# Fitting a three-helix minibinder to the NikR C-terminal domain

The target is a NikR nickel-binding C-terminal domain-containing protein from Thermofilum; NikR proteins are nickel-responsive transcription regulators. The binder is a 63-residue bundle of three helices. Everything below, structures and rankings alike, is computed from models, and nothing has been measured at the bench.

Target sequence: MSRKERFGVSMDKELFEELTDLCRALKTDRSHIVNMATRYFILEKFHYAKPHQCEGVMIMGYHHEKGEEVNSIVEKYRELILGRSHFHTMDDNCLEVLFVRGDSERIFSLEKEVENYCVMCRYIPSHKP

Starting design: SKSEEEKEELKEDFEKVMKKFAKKKGISDEDVKKLGDNLFKYAKDAKRFLEYAIAILLFLFFS

The two are predicted to dock like this:
Amino acid sequence: MSRKERFGVSMDKELFEELTDLCRALKTDRSHIVNMATRYFILEKFHYAKPHQCEGVMIMGYHHEKGEEVNSIVEKYRELILGRSHFHTMDDNCLEVLFVRGDSERIFSLEKEVENYCVMCRYIPSHKP
Amino acid sequence: SKSEEEKEELKEDFEKVMKKFAKKKGISDEDVKKLGDNLFKYAKDAKRFLEYAIAILLFLFFS
């Protein structure tokens, strides 16, 4: 049984409402979502050091004018791509979710190349390596 | 299987929540459905589905 620490926070009203809705929809609690969010933020700051087989999701946001560059890079790493979901937002931005699996070094290379063209780029592994 | 039933329930819940936030960003219901289908296809079980779903929604919540 893992030990847990308790503390209080304040949160923007709109964000708290969204968090609450997410908890209801996914049948989980605020503690679980906050823990996962904190872990993803910390993992983003500390890249994986050891090569391993990895799978996860890469979430990208970019302006539509960067689309050819982003697509060229994604095609370069096509062996990693299980699936791709692409969205156009109302601001002529693109949001993409890539489902990836492969060598962690190759996944990090993909992330590093594509982030040059993104306003937002995050890789979330399914499990901590 | 039981894991597939759990994933199907999570998929419906995820799409409902995602549609709410997709409206704020101008993302179509069709695109939300396609994402839900991809999640179902590529998440091997309910645990992985939930992990991916939370990660995707966190991006939309905290971006």

The starting design sits across two kinds of surface. Its second helix lies on target strands, with Leu35, Asn38, Leu39 and Tyr42 around the target's Ser85, Phe87, Val97 and Phe99. Its third helix touches both strands and helices: Phe59 and Leu60 meet the target's Ile59, Met120 and Leu95, while Ile54 and Ala55 face Met36, Tyr40 and Ile124. The first helix is more polar, with Asp13, Lys20 and Lys24 forming salt bridges to the target's Lys27, Asp21 and Glu18.

## 1. N38L/L39Y/L50F

This candidate changes two neighbours on the binder's second helix and one residue on its third. It ranks far lower than the starting design, which stays the best so far. Before the change, Asn38 hydrogen-bonds to the target's Ser85 and packs against Phe99, Leu39 also rests on Phe99, and Leu50 lightly touches His32. Afterwards the model settles on no trustworthy placement, so the new contacts cannot be read. Losing the polar partner for Ser85 may contribute, but the three substitutions are not separated.

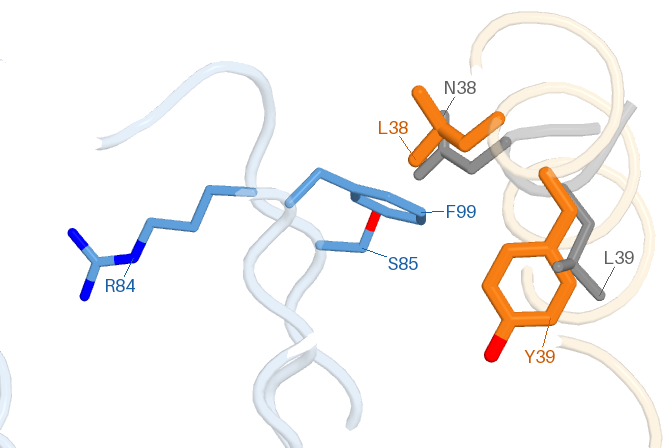
Close-up of N38L and L39Y near target residues Arg84, Ser85 and Phe99, with the old side chains gray, the new ones orange and the target's residues blue. The close-ups each come from a single predicted structure, whose polar contacts are dashed; the description keeps to bonds found in a majority of the models.

## 2. E6R/R48V

Here one substitution falls on the first helix, away from the target, and the other on the third helix beside the target's Glu55 and Ser126. The modelled interaction gets far stronger, and this becomes the best design so far. Arg48 had a salt bridge to Glu55; Val48 gives that up and keeps only its packing on Ser126. Residue 6 has no steady contact either way, while the binder's Ile54 now also reaches the target's Leu26. A compact, uncharged side chain may suit position 48 better than a long charged one, though E6R came along with it.

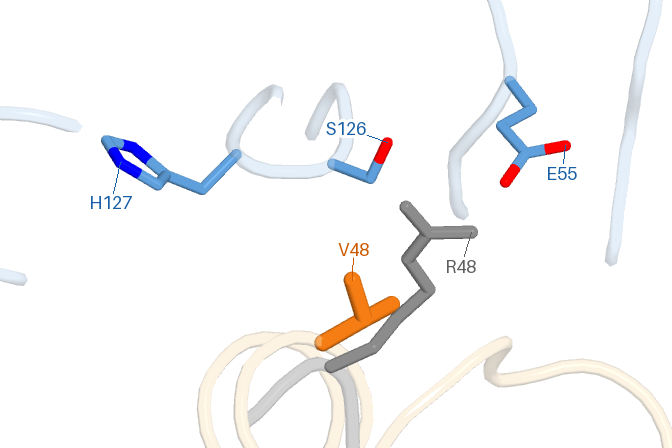
Close-up of R48V near target residues Glu55, Ser126 and His127.

## 3. S3D/K44A/F62H

The next candidate alters the binder's start, a loop residue and the end of its third helix. It ranks about level with the best design so far, which is kept. Phe62 packs on the target's Glu18, and His62 hydrogen-bonds to that same residue, so one polar contact plausibly stands in for a greasy one. Residue 3 touches nothing steadily, and residue 44 only grazes Glu55 before and after. Small gains and losses elsewhere leave no clear balance.

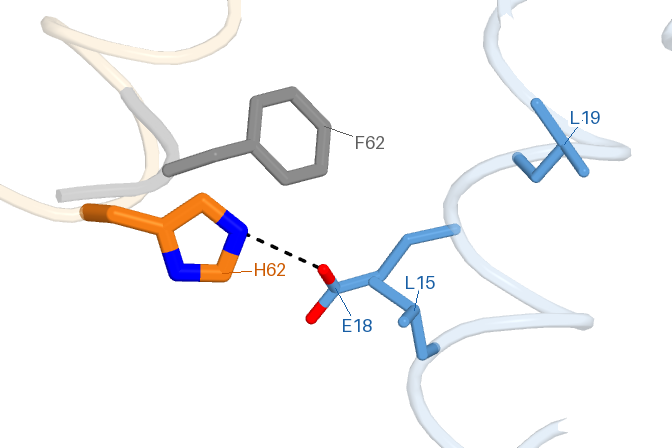
Close-up of F62H near target residues Leu15, Glu18 and Leu19.

## 4. V17S/L35F/I54F

These substitutions touch all three helices, at positions facing the target's Ala25, its strand surface, and its Leu26, Ile33 and Met36. The candidate ranks far worse and is set aside. Ser17 loses the contact with Ala25, perhaps because it is small and polar where valine was greasy. Phe35 keeps all of leucine's partners, and Phe54 keeps isoleucine's while adding Tyr40. The contacts alone do not account for so large a drop, and no single substitution can be blamed.

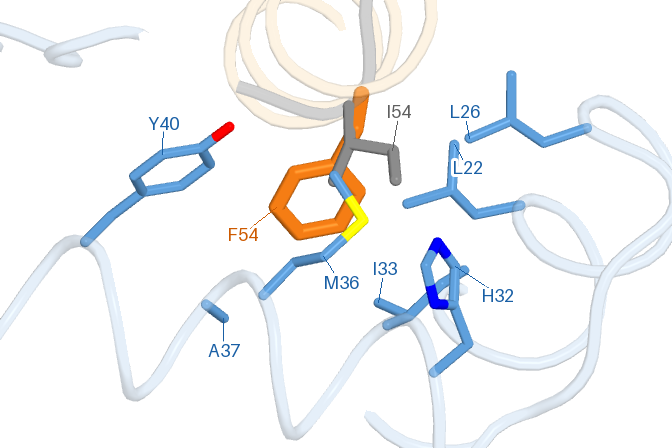
Close-up of I54F near target residues Leu22, Leu26, His32, Ile33, Met36, Ala37 and Tyr40.

## 5. D13N/M18K/A55V

Two first-helix residues change here, along with Ala55, which packs on the target's Ile124 from the third helix. The substitutions together are expected to hurt badly, and the best design so far stands. Asp13 had been lightly touching Ala25 and Lys27, and Met18 lightly touching Phe87. The model gives no reliable placement for the new version, so its contacts say nothing. One possible factor is charge: asparagine removes a negative group near Lys27.

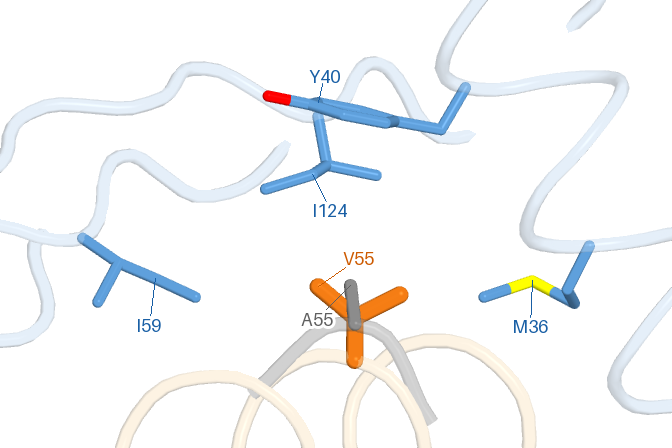
Close-up of A55V near target residues Met36, Tyr40, Ile59 and Ile124.

## 6. I27V/L50I/L60R

Three greasy residues are replaced: Ile27 in a loop against the target's Phe87, Leu50 against Leu26, and Leu60 against Ile59 and Leu95. The candidate ranks lower, and the best design so far is unchanged. Val27 keeps Phe87 and adds Thr89, but Ile50 and Arg60 lose their steady contacts. Arginine's charge probably fits poorly beside Ile59 and Leu95, although the loss at position 50 may matter too.

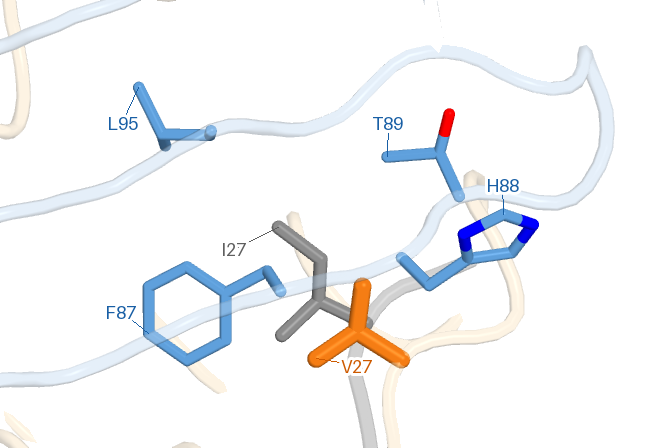
Close-up of I27V near target residues Phe87, His88, Thr89 and Leu95.

## 7. K20R/K24R

Both substitutions lie on the first helix and swap one positively charged side chain for another. The ranking hardly moves, so the best design so far carries on without them. Arg20 now grazes the target's Asp21, and Arg24 adds a light touch on Glu18 to the one on Met90. Since the charge is the same and the new contacts are slight, a near-neutral result is unsurprising.

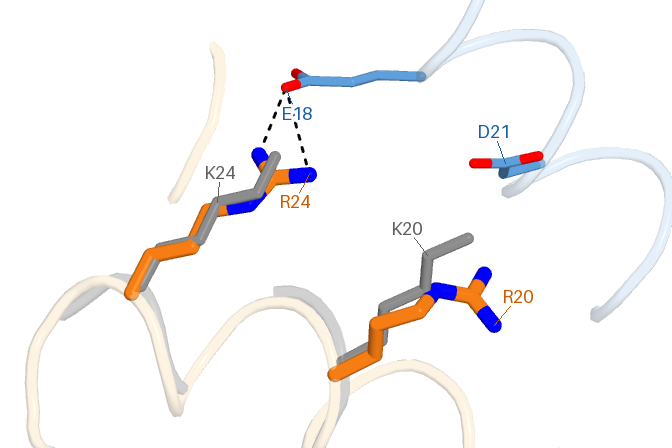
Close-up of K24R and K20R near target residues Glu18 and Asp21.

## 8. L39A/I54V/L60D

Two side chains are trimmed and a third, Leu60, becomes acidic. The modelled interaction gets far weaker, and the candidate is dropped. Ala39 still packs on the target's Phe99. Val54 keeps Ile33 and Met36 but loses Leu26, while Asp60 loses both Ile59 and Leu95. A negative charge is a likely misfit for that greasy patch, but the trimmed side chains share the result. New contacts from the binder's Arg6 and Asp13 to Lys27 do not make up for it.

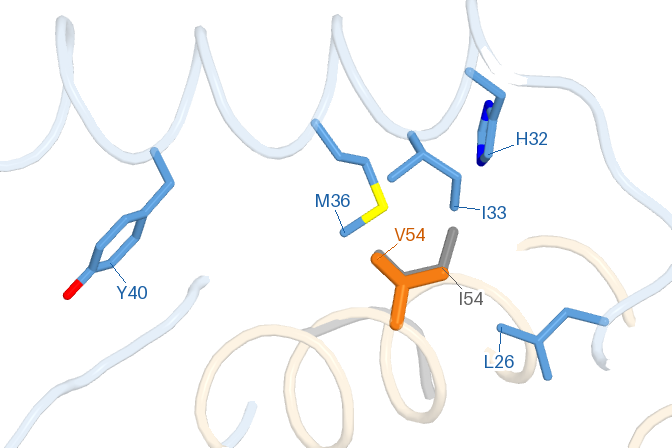
Close-up of I54V near target residues Leu26, His32, Ile33, Met36 and Tyr40.

## 9. L35F/F61M

Phenylalanine returns at position 35, in the middle of the second helix, this time with a methionine near the binder's end. The pair ranks far worse than the best design so far, which remains in place. Phe35 keeps leucine's four partners, the target's Ser85, Phe87, Val97 and Phe99, and Met61 even gains packing on Glu18. Phe59 trades Arg122 and Ile124 for Leu95. These contacts do not explain the size of the fall.

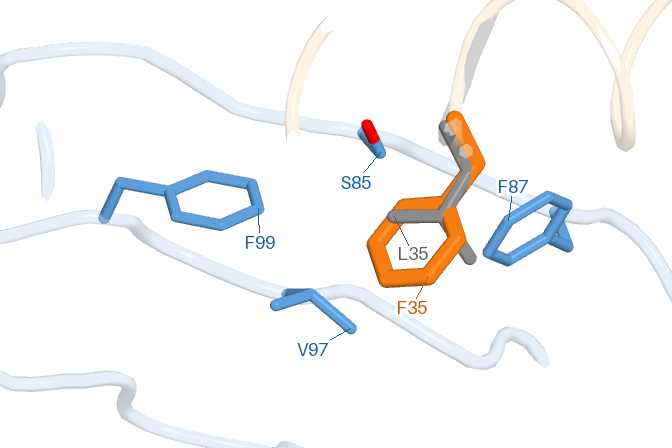
Close-up of L35F near target residues Ser85, Phe87, Val97 and Phe99.

## 10. F21I/D31V/F62W

This candidate changes one residue in each helix: Phe21, which has no steady target contact, Asp31 beside the target's Phe87, and Phe62 beside Glu18. It falls far down the ranking, so nothing is carried forward. Val31 still packs on Phe87, while Trp62 leaves Glu18 for Met120. The binder's Glu51 gains a hydrogen bond to Tyr40, yet Phe59 loses Arg122 and Ile124. The larger tryptophan may disturb its surroundings, but the contacts do not settle the matter.

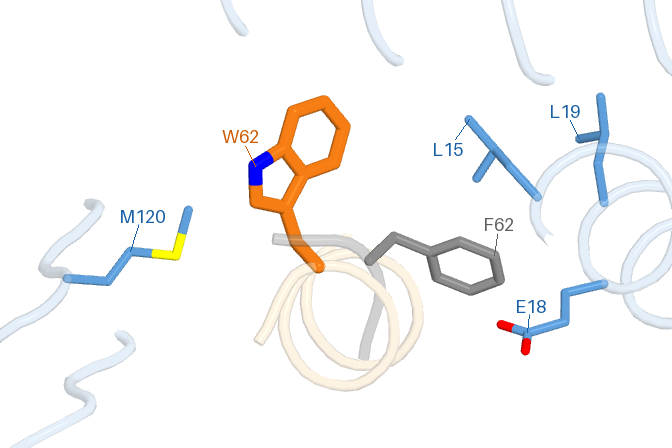
Close-up of F62W near target residues Leu15, Glu18, Leu19 and Met120.

## 11. K34E/K44A/L60F

Two lysines are replaced, at the edge of the second helix and in a loop, and Leu60 on the third helix becomes phenylalanine. The candidate ranks better and becomes the best design so far. Phe60 keeps the target's Ile59 and Leu95 and adds Phe87 and Val97, as might be expected of a larger, aromatic side chain on a greasy surface. Glu34 makes only light contact with Arg84 and Ser85, and Ala44 grazes Glu55 as the lysine did. The gain still belongs to all three together.

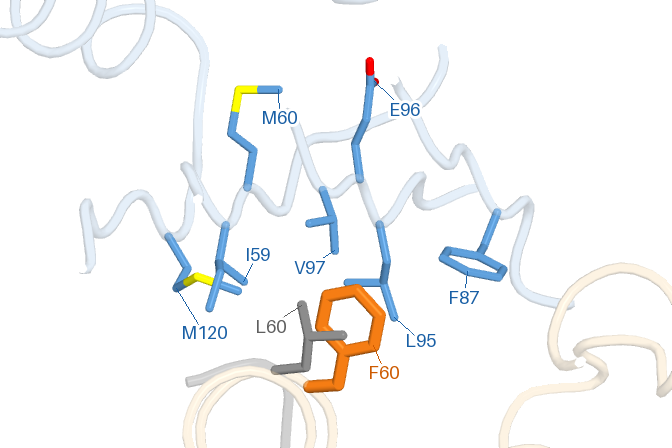
Close-up of L60F near target residues Ile59, Met60, Phe87, Leu95, Glu96, Val97 and Met120.

## 12. D13E/A55G/F60Y

The acid at position 13 is lengthened, Ala55 is cut to glycine, and Phe60 becomes tyrosine. This version ranks lower, and the best design so far holds. Glu13 keeps the salt bridge to the target's Lys27. Gly55 only grazes Tyr40, Ile59 and Ile124, having lost alanine's packing. Tyr60 gains hydrogen bonds to the backbone of Met60 and Glu96 but leaves Phe87 and Val97, so its added polarity may cost greasy contact.

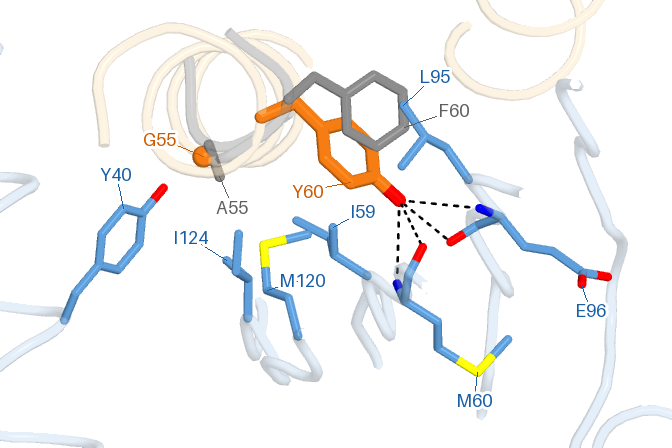
Close-up of F60Y and A55G near target residues Tyr40, Ile59, Met60, Leu95, Glu96, Met120 and Ile124.

## 13. D31E/E51A/L58Y

Asp31 gains length without changing charge, Glu51 on the third helix loses its charge, and Leu58, which has no steady target contact, becomes tyrosine. The set is expected to help, and it is now the best design so far. Glu31 packs on the target's Phe87 just as aspartate did. Ala51 only brushes Met36 and Tyr40, where glutamate had packed on Met36, and Tyr58 stays clear of the target. Removing a charge beside Met36 might help, but the visible contacts do not explain the gain.

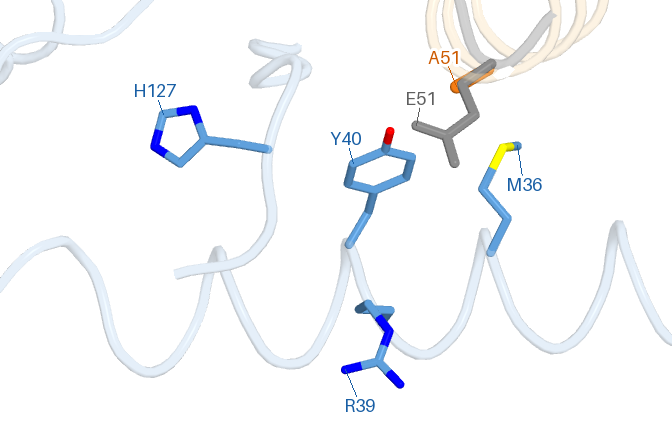
Close-up of E51A near target residues Met36, Arg39, Tyr40 and His127.

## 14. I56M/L57F/F60I

All three substitutions sit on the third helix and exchange one greasy side chain for another. The candidate nonetheless ranks far worse, and the best design so far is retained. Met56 swaps the target's Ile59 and Val97 for Phe99. Phe57 keeps Leu26 and adds Leu22. Ile60 holds only Leu95, where phenylalanine also reached Ile59, Phe87, Glu96 and Val97; its smaller, non-aromatic side chain probably covers less of the patch.

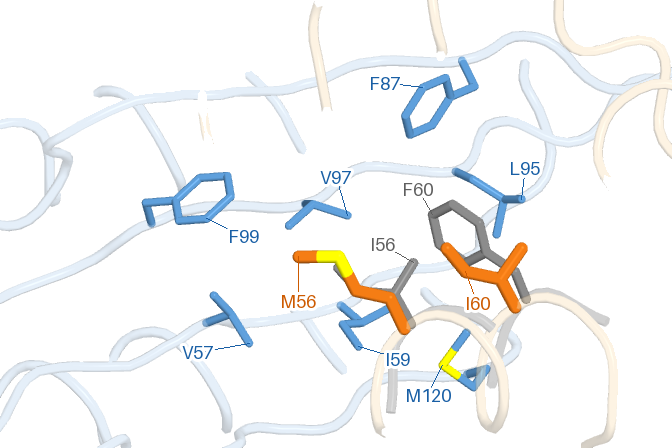
Close-up of F60I and I56M near target residues Val57, Ile59, Phe87, Leu95, Val97, Phe99 and Met120.

## 15. K25A/E31M/F60W

One residue changes on each helix, with tryptophan tried at position 60. The modelled interaction gets weaker, so the best design so far is untouched. Trp60 keeps all of phenylalanine's partners and adds a hydrogen bond to the backbone of the target's Met60. Met31 still packs on Phe87. Ala25 keeps its backbone hydrogen bond to Met90 but loses Thr89, plausibly because its side chain is so much shorter. That is the only loss on view, and it may not be the whole story.

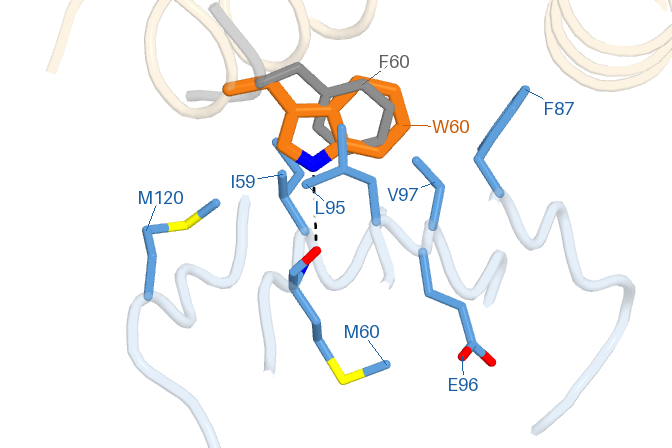
Close-up of F60W near target residues Ile59, Met60, Phe87, Leu95, Glu96, Val97 and Met120.

## 16. K24L/E31D/Y52R

Lys24 becomes greasy, Glu31 goes back to aspartate, and Tyr52, on the third helix, becomes arginine. The candidate ranks worse and is not kept. Leu24 still only skims the target's Met90, and Asp31 still packs on Phe87. Arg52 holds Gly56 and Val57 but loses Ser126. Giving up an aromatic ring for a charged chain may be part of the cost, though the three changes arrive together.

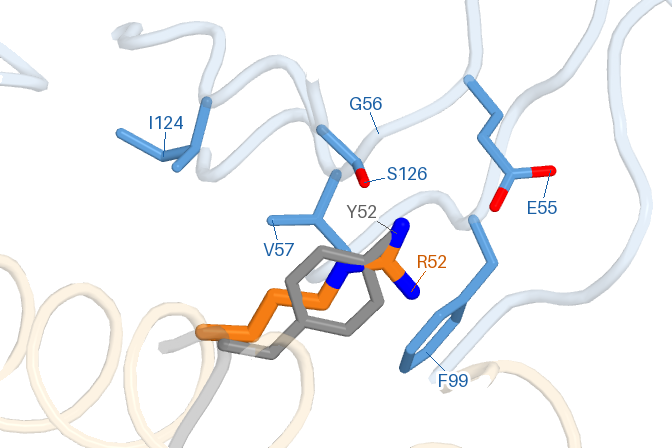
Close-up of Y52R near target residues Glu55, Gly56, Val57, Phe99, Ile124 and Ser126.

## 17. V17R/F60E

The last candidate puts a positive charge on the first helix and a negative one at position 60. It ranks far below the best design so far. Arg17 still packs on the target's Ala25, but Glu60 barely meets Leu95 and loses Ile59, Phe87, Glu96 and Val97. A charged side chain is probably a poor match for this mostly greasy patch, although V17R could also contribute.

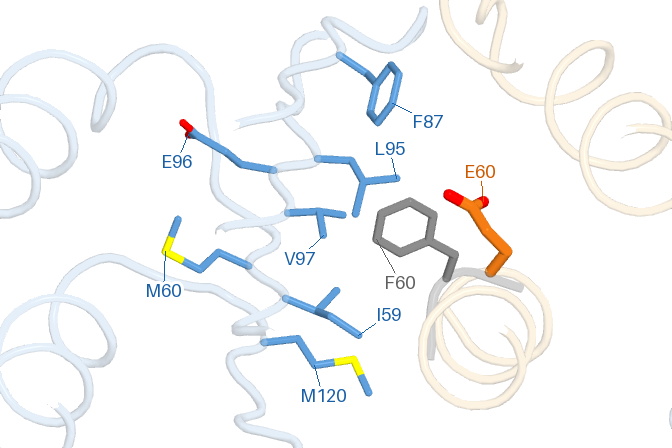
Close-up of F60E near target residues Ile59, Met60, Phe87, Leu95, Glu96, Val97 and Met120.

## The best design overall

The overall best is the candidate from trial 13, which carries E6R/D31E/K34E/K44A/R48V/E51A/L58Y/L60F relative to the start and is predicted to rank far better.

Final design: SKSEERKEELKEDFEKVMKKFAKKKGISDEEVKELGDNLFKYAADAKVFLAYAIAILYFFFFS

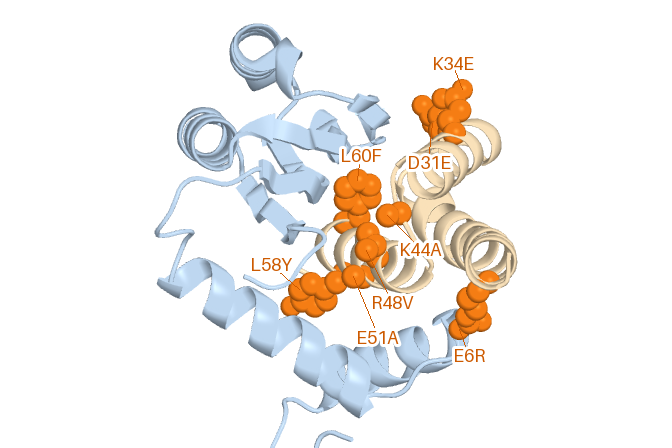
The whole final complex, with the target pale blue, the binder pale orange and the side chains that differ from the start shown as orange spheres.

## What this target wants from a binder

The predictions favor a greasy, well-filled third helix. Position 60 is the most thoroughly explored: phenylalanine appears in the best design, while candidates with arginine, aspartate, glutamate, isoleucine, tyrosine or tryptophan there all rank lower. Each had company, but avoiding charge beside the target's Ile59 and Leu95 is the steadiest lesson. Nearby, isoleucine at 54, alanine at 55 and tyrosine at 52 are worth keeping, since every candidate that changed them ranks lower. Valine at 48 is favored over arginine, with the caveat that it came with E6R.

On the second helix, the predictions favor leucine at 35 and 39 against the target's Phe99, and asparagine at 38 for Ser85. Phenylalanine at 35 appears in two poorly ranked candidates despite keeping its contacts, so a contact count is no guarantee. Position 31 packs on Phe87 whatever it carries; glutamate is in the best design, for reasons the contacts do not show.

On the first helix, an acid at 13 suits Lys27 and valine at 17 suits Ala25, while lysine and arginine look interchangeable at 20 and 24. Position 44 tolerates alanine. Because every candidate combined substitutions, these are leanings to test one at a time.